# A two-helix minibinder against a bacterial sigma-70 region 2 domain protein

The surface this binder covers is a largely hydrophobic groove between target helices, rimmed with charged side chains and flanked by a proline-rich loop and a further helix. The target is a bacterial RNA polymerase sigma-70 region 2 domain-containing protein. Nothing here is measured: the structures are computed, and each gain or loss in binding is a model's estimate of interface quality.

Target sequence: MASTPNSGADDITQEQFDRLLNWLNPDRETAAVKYEWIRKRLIKIFVSRGSHTPDELADKTINRVTRRLSEIQGSYVGDPAHYFSGVASFIWLESLRQEKMPAVRPPNPSAPSEEDERDYDCLEKCLGRLSESERDLAIAYYQQEKHAKIDHRKKLAEQMGLAINALRIRAHRIRSGLFNCVELCRSERG

Starting binder sequence: NNGGELTEEERQDLEIMELIADYYWVTNSRQASSGTVSKLEKEILLDSALMFYNLYKETAKELQ

Structure prediction before any mutation:
């Protein structure tokens, strides 16, 4: 039987947890298996992002979904596992804010200029030519270089069968292609 | 930039990253204002855009 998650003062009741299991699957044993799979996936997500307390964040994610279950069941159509992943992203951002990350807000232009809108249209078109993994590598890899330890990058390269320099070269190649695509798009819309 | 000169590669990389950061900030802000997303989805969109912008600013500072 899957155990109730524990996150201190925000603990959910057994009745709330039973509702969560029933949402995952009406068969209790099947729901328990799916719950454990989801919890393990959440832990892996937080480990890969560099959390020092991935179990705690996974349990916080589960509790957040469980407390909102009545809203979710009335409006969400899709695989529950995907909903958990979305909430995990919010929990992760929340945890970074508590680590005193500087809250630099970009200047908010009241309205982008016509030139800005052309640039955004060009970028959107060029991004649309990339696969999801290419977009993620070009942006997320560079960001991970700033926040993740060198050991994480070495582990990723080993898992992909690539030298760490090959990952950097591939990400740079994708971003260089984006730059050239946007420049060409700008000149055509001139 | 008063430090060392940026290589052409670094300049291009910084320029495209700036454009990406601005794009995500503008588009996520518009989607969050649309009225078709939940309160939680609004918070995720805005926090994600702010996170990307802050990471760009940190990267640009290190290159310059």

The binder has 64 residues, so any higher number belongs to the target. At the start, binder helix 1 lies along the groove, with I16, L19, I20 and Y23 against a floor that includes the target's Y120, L123, I139, L178 and F179. Binder D13 and R30 form salt bridges with target R175 and E117. Helix 2 reaches the target's F90, L93 and L96, as well as the loop around P106. Each mutant is made from the best design so far and compared with it.

## The groove and the neighbouring loop

The first mutant is E9L+I16K+E43K+Y53R. In the starting binder, E9 rests against target H172, I16 sits among R175, L178 and F179, and Y53 lies on P106, while E43 has no lasting contact. The mutant comes out far behind in the prediction and is dropped. The model cannot place it reliably, so there are no new contacts to read. I16K is a plausible culprit, since it puts a positive charge into a greasy pocket beside an arginine, but the four changes cannot be separated.

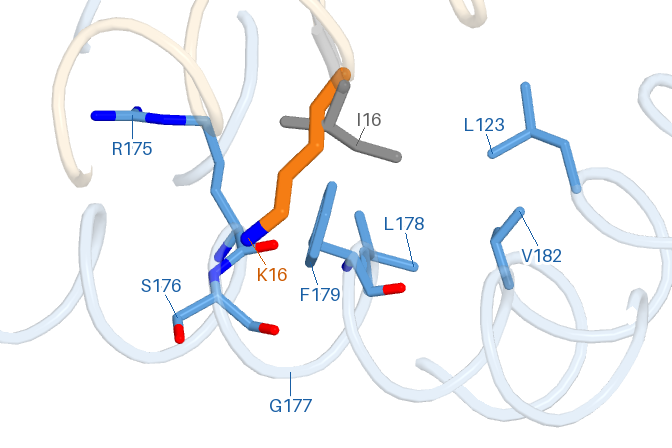
I16K, with the mutant superposed on the earlier pose near target R175, L178 and F179; in the close-ups the old side chain is gray, the new one orange and target residues blue. The close-ups each come from a single predicted structure, whose polar contacts are dashed; a bond that most other predictions lack is treated as absent in the text.

K57I replaces a helix 2 lysine that makes no consistent contact with the target. This mutant is predicted to bind more tightly and becomes the best design so far. The isoleucine meets target M101 and V104, and the binder settles into a different position in which its D22, W25 and V26 reach P107. A branched hydrocarbon side chain probably suits this nonpolar stretch of the target better than a flexible, charged one.

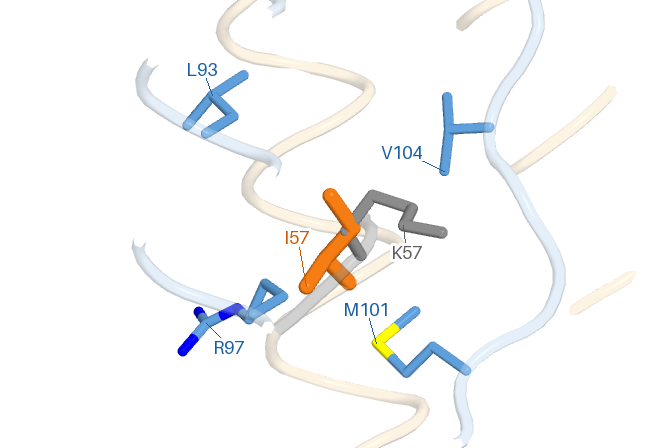
K57I near target M101 and V104, with the previous binder superposed on the new pose.

L14A shortens a helix 1 leucine that also has no regular partner on the target. It falls behind in the prediction and is not kept. The alanine makes no contact either, but the binder moves, parting its V26 from target P107, Y56 from V104 and I57 from M101. The effect appears indirect, perhaps through the way the binder's own helices fit together.

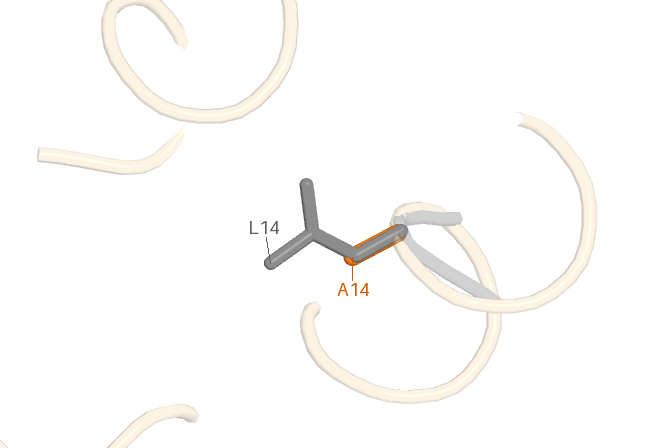
L14A, with the previous binder superposed on the new pose and no target residue near enough to show.

Y23M+Y53M+N54M+E58Q alters both helices. Binder Y23 lies against target Y120, L123 and E124, and Y53 against V104 and P106, whereas N54 only grazes L93 and E58 only grazes Y142. Predicted binding is much weaker, and the mutant is set aside without a dependable model of its complex. Trading broad, rigid tyrosine rings for flexible methionines may cost the fit at both groove and loop, although no single change can be blamed.

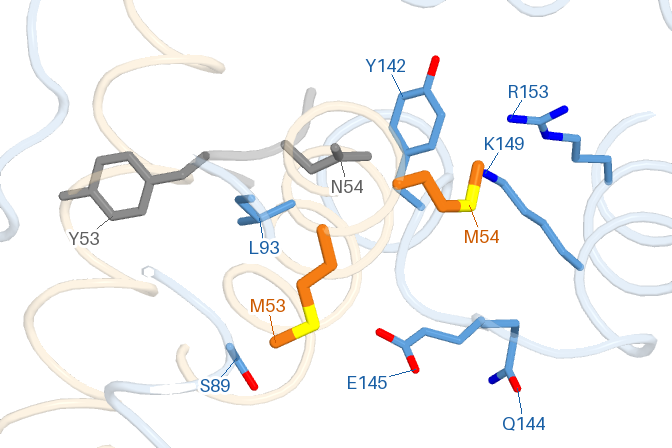
N54M and Y53M, with the mutant superposed on the earlier pose and target residues including L93 and Y142.

N28D puts a negative charge on helix 1, where the asparagine has no persistent target contact. The prediction places it far behind, so N28 stays. No trustworthy binding position emerges, and the contacts do not explain why. Aspartate is a poor helix former away from a helix's first turn, and its charge may be unwelcome here, but both ideas are conjecture.

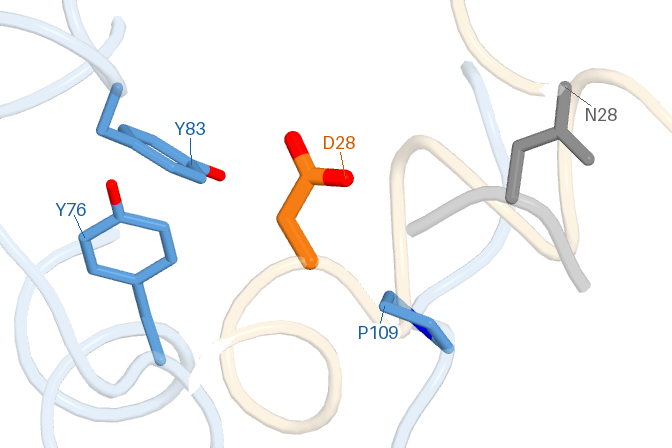
N28D, with the mutant superposed on the earlier pose and target Y76, Y83 and P109 drawn.

In I16D+W25M+K42T+E58W, binder I16 is the residue nestled against target R175, L178 and F179. W25 covers P106 and P107 and hydrogen-bonds to the P107 backbone, E58 brushes Y142, and K42 has no stable contact. This combination is predicted to bind far more weakly and is discarded. The model finds no convincing arrangement for it. Burying an aspartate among nonpolar groups is costly, and methionine cannot supply tryptophan's hydrogen bond, so either could contribute, as could the other two changes.

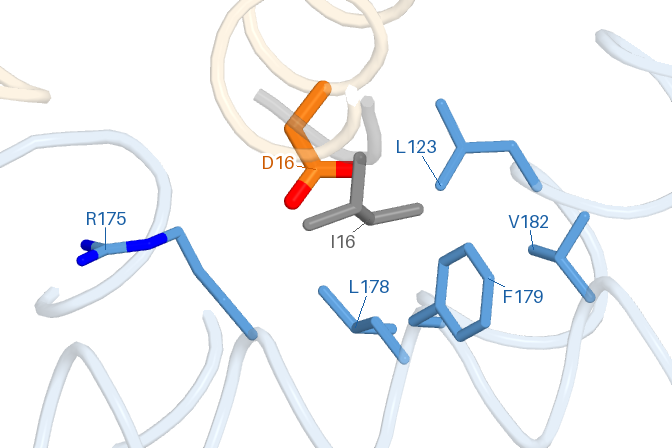
I16D, with the mutant superposed on the earlier pose beside target R175, L178 and F179.

## Helix 2 and the turn between the helices

E62L changes a glutamate near the binder's C-terminus that does not engage the target. It comes out ahead in the prediction and is carried forward with K57I. The leucine does not engage the target either, but the binder shifts. Its D13 gains a hydrogen bond to target Y142 and rests against R175, and M17 meets Y142. Binder E15 leaves both an unfavourable neighbour, E183, and a salt-bridge partner, R186, while D22 leaves P107. Leucine may steady the end of the helix, though the contacts offer no direct explanation.

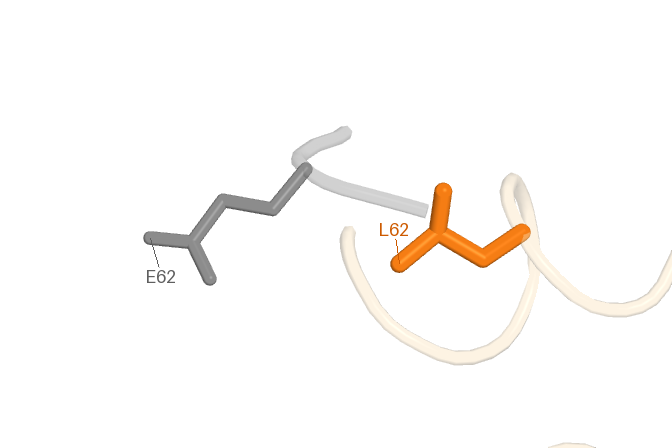
E62L, with the previous binder superposed on the new pose and no target residue within drawing range.

A49G removes the methyl group with which binder A49 touches target P106. Modelled binding weakens sharply, and the alanine is retained. Glycine loses that contact, and the repositioned binder also gives up the hydrogen bonds from D13 to target Y142 and from D22 to Y120. The likely cost is twofold: a small nonpolar contact disappears, and glycine loosens the helix.

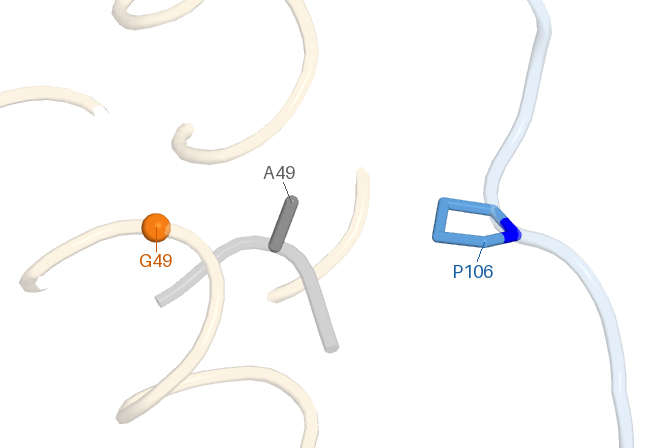
A49G beside target P106.

K42A trims a helix 2 lysine with no settled contact on the target. In the prediction it trails by a wide margin, and it is not adopted. The alanine is likewise out of contact, yet the binder slides: its D22 leaves target Y120, and V26 exchanges P109 for P112. Nothing at position 42 itself accounts for this.

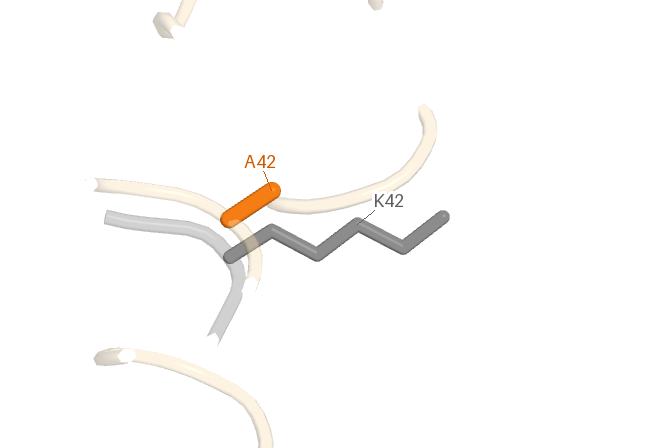
K42A, with no target residue close enough to appear.

T36L falls in the loop joining the binder's helices, where the threonine has no target partner. The mutant is predicted to bind much more weakly and is left behind. Leucine finds no partner either. The binder moves, losing the D13 and D22 hydrogen bonds and the contact of A49 with target P106, while its E15 approaches the like-charged E183. Threonine may help shape the turn, which would influence how both helices are presented.

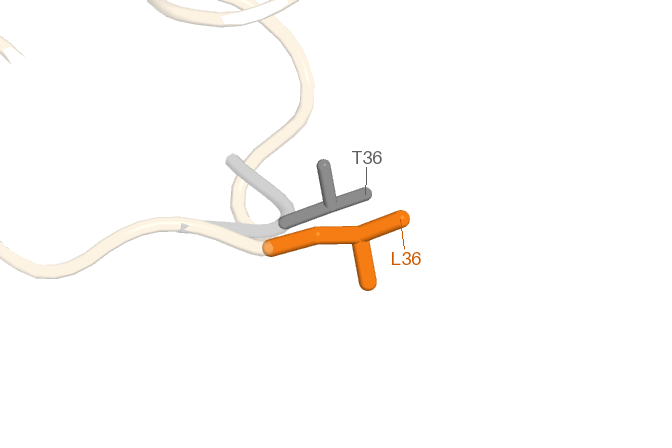
T36L, with the previous binder superposed on the new pose and no target residue nearby to draw.

S33A removes a hydroxyl at the end of helix 1, also without regular contact with the target. It lands far behind in the prediction, so serine remains. Alanine adds no contact of its own. In the altered pose, binder W25 gains target P106 and V26 gains P112, but D13 and D22 lose their hydrogen bonds and M17 leaves Y142. Serine often caps helix ends, and losing such a role is one possible cause.

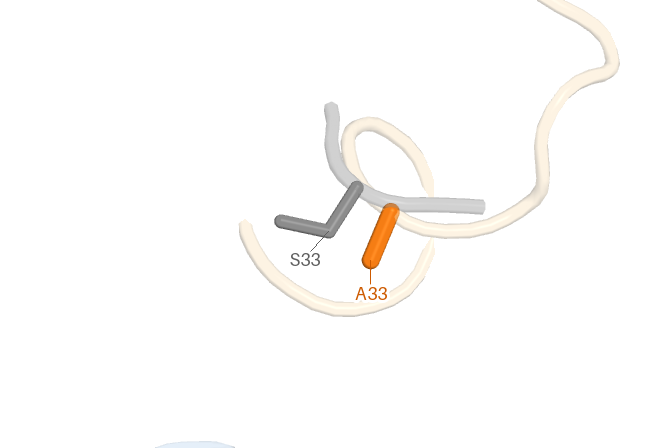
S33A, with the previous binder superposed on the new pose and no target residue in range.

## Helix 1 and the rims of the groove

V26I adds one methylene to a binder valine lying between target P109 and Y120. The computed result is far weaker binding, and valine is kept. Isoleucine still touches Y120 but meets P112 instead of P109. The displaced binder gains a W25 contact with P106 and brings E15 back beside R186 and E183, while losing the D13 and D22 hydrogen bonds and the A49 contact with P106. The space seems to fit valine closely enough that extra bulk moves the whole helix.

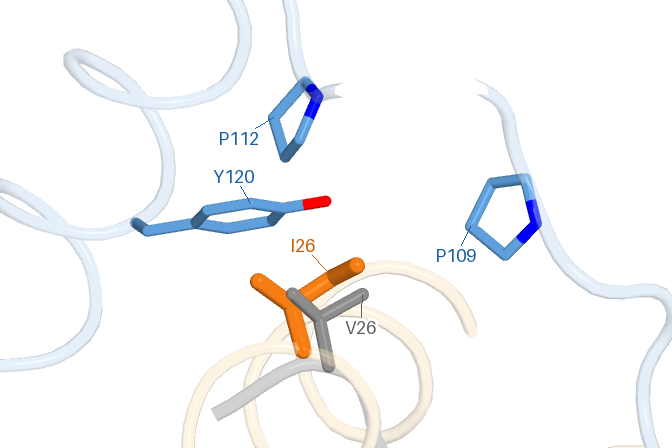
V26I among target P109, P112 and Y120, with the previous binder superposed on the new pose.

Q12F introduces an aromatic ring where the binder's glutamine leans on target F179. This mutant drops far behind in the prediction and goes no further. Its position on the target is too uncertain to interpret. Although two phenylalanines can pair well, this spot may lack room for a rigid ring or favour a polar tip that can face water.

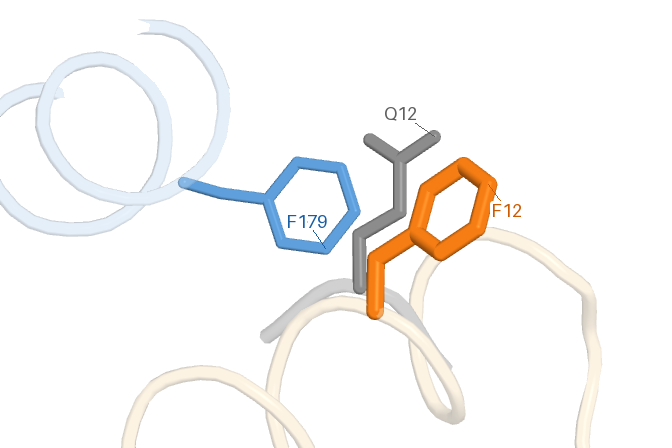
Q12F, with the mutant superposed on the earlier pose next to target F179.

E15I replaces a binder glutamate that only skims the same F179. Predicted binding is much weaker, so the change is rejected. Isoleucine does make fuller contact with F179, but the binder shifts: its D22 loses the hydrogen bond to target Y120, S29 leaves P109, and V26 moves from P109 to P112. A local hydrophobic gain apparently comes at the expense of the fit farther along the helix.

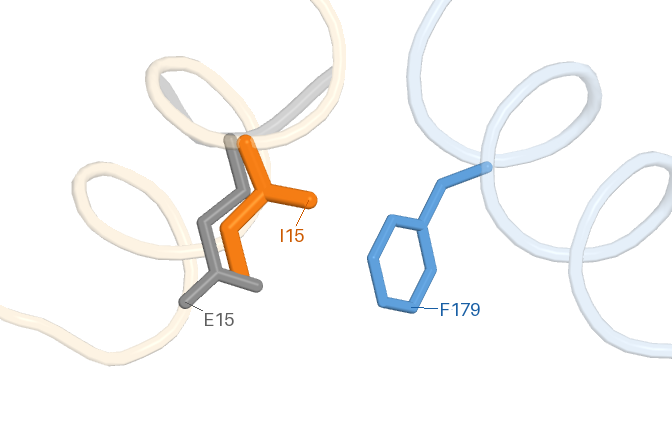
E15I beside target F179, with the previous binder superposed on the new pose.

L14A+D22K+L40Y+K42A combines two previously tested changes with two new ones. Binder D22 rests on target Y120 and hydrogen-bonds to it, while L14, L40 and K42 have no sustained contacts. The mutant is predicted to bind more tightly, and all four changes enter the best design so far. K22 forms a salt bridge with target D116, and Y40 lies against F90 and hydrogen-bonds to E94. A14 just reaches Y142, and A42 remains out of contact. Elsewhere, binder L19 meets D119, Y23 hydrogen-bonds to E124, and D13 trades its hydrogen bond with Y142 for plain contact.

Lysine plausibly suits this acidic rim, and tyrosine offers both a ring for F90 and a hydroxyl for E94, but neither is tested alone. L14A and K42A each lower predicted binding separately, so their costs are either outweighed here or depend on context.

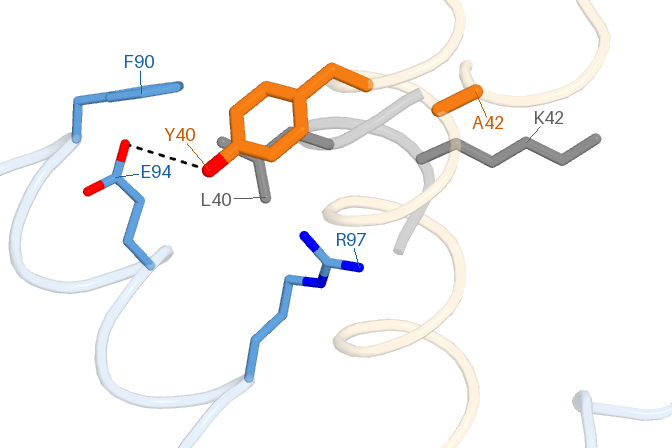
L40Y and K42A, with target F90, E94 and R97 drawn.

E9L+I16Y+L19T+R30K runs the length of helix 1. Binder E9 hydrogen-bonds to target H172, I16 fills the pocket of R175, L178, F179 and V182, and L19 contacts D119, Y120 and L123. R30 lies against P112 and pairs with E117. The prediction puts this mutant far behind, and it is not retained. No credible complex is obtained. Tyrosine may overfill the pocket, threonine covers less of the groove than leucine, and L9 cannot form the hydrogen bond, but the individual effects are unresolved.

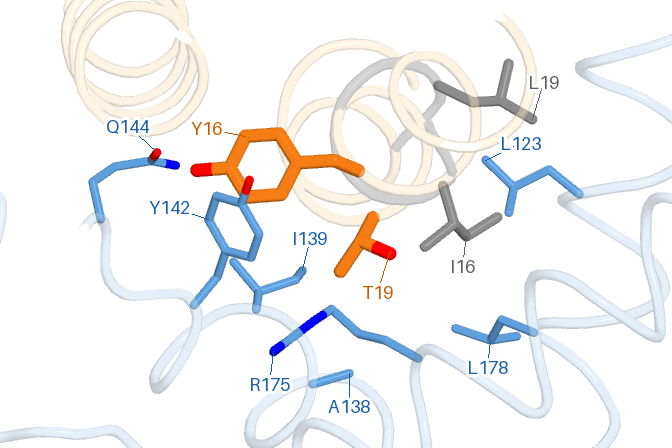
I16Y and L19T, with the mutant superposed on the earlier pose and target residues including L123, R175 and L178.

## The whole interface

The best design overall carries L14A+D22K+L40Y+K42A+K57I+E62L. It is predicted to bind far more tightly than the starting binder, with a confidently modelled interface.

Final binder sequence: NNGGELTEEERQDAEIMELIAKYYWVTNSRQASSGTVSKYEAEILLDSALMFYNLYIETAKLLQ

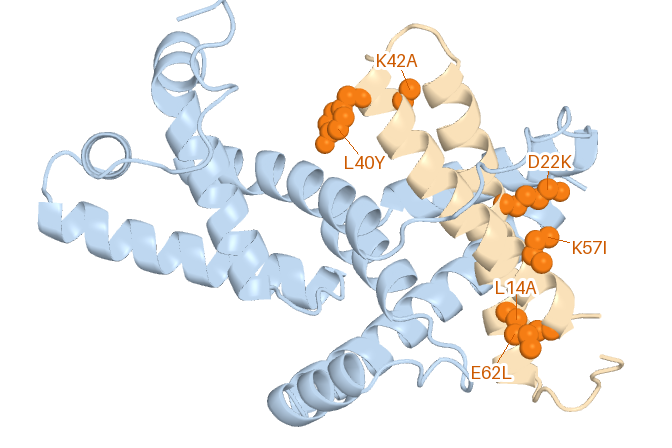
The final complex, with the target pale blue, the binder pale orange and side chains that differ from the start shown as orange spheres.

The predictions favour an aliphatic core on binder helix 1: I16 in the target's L178, F179 and V182 pocket, with M17, L19 and I20 covering Y142, L123 and I139. Y23 adds a ring against Y120 and a hydrogen bond to E124. Every mutant replacing I16 falls far behind in the prediction, though always with other changes present.

Along the target's loop, the favoured side chains are nonpolar and closely sized: binder W25 and Y53 at P107, V26 at P109, and A49 and L50 at P106. Isoleucine is preferred to lysine at 57, although its loop contacts do not persist in the final model. Around the edges, the favoured design pairs binder E9 with target H172, D13 with R175, K22 with D116, R30 with E117, and E43 and D47 with R97. Y40 and I44 cover F90.

The predictions argue against extra bulk at binder position 26, glycine at 49, and the hydrophobic replacements tried at 12 and 15, and more tentatively against charge or a large ring at 16. They also favour keeping N28, T36 and S33, and leucine at 62, positions that matter in the model with little or no direct contact of the kind seen in the groove.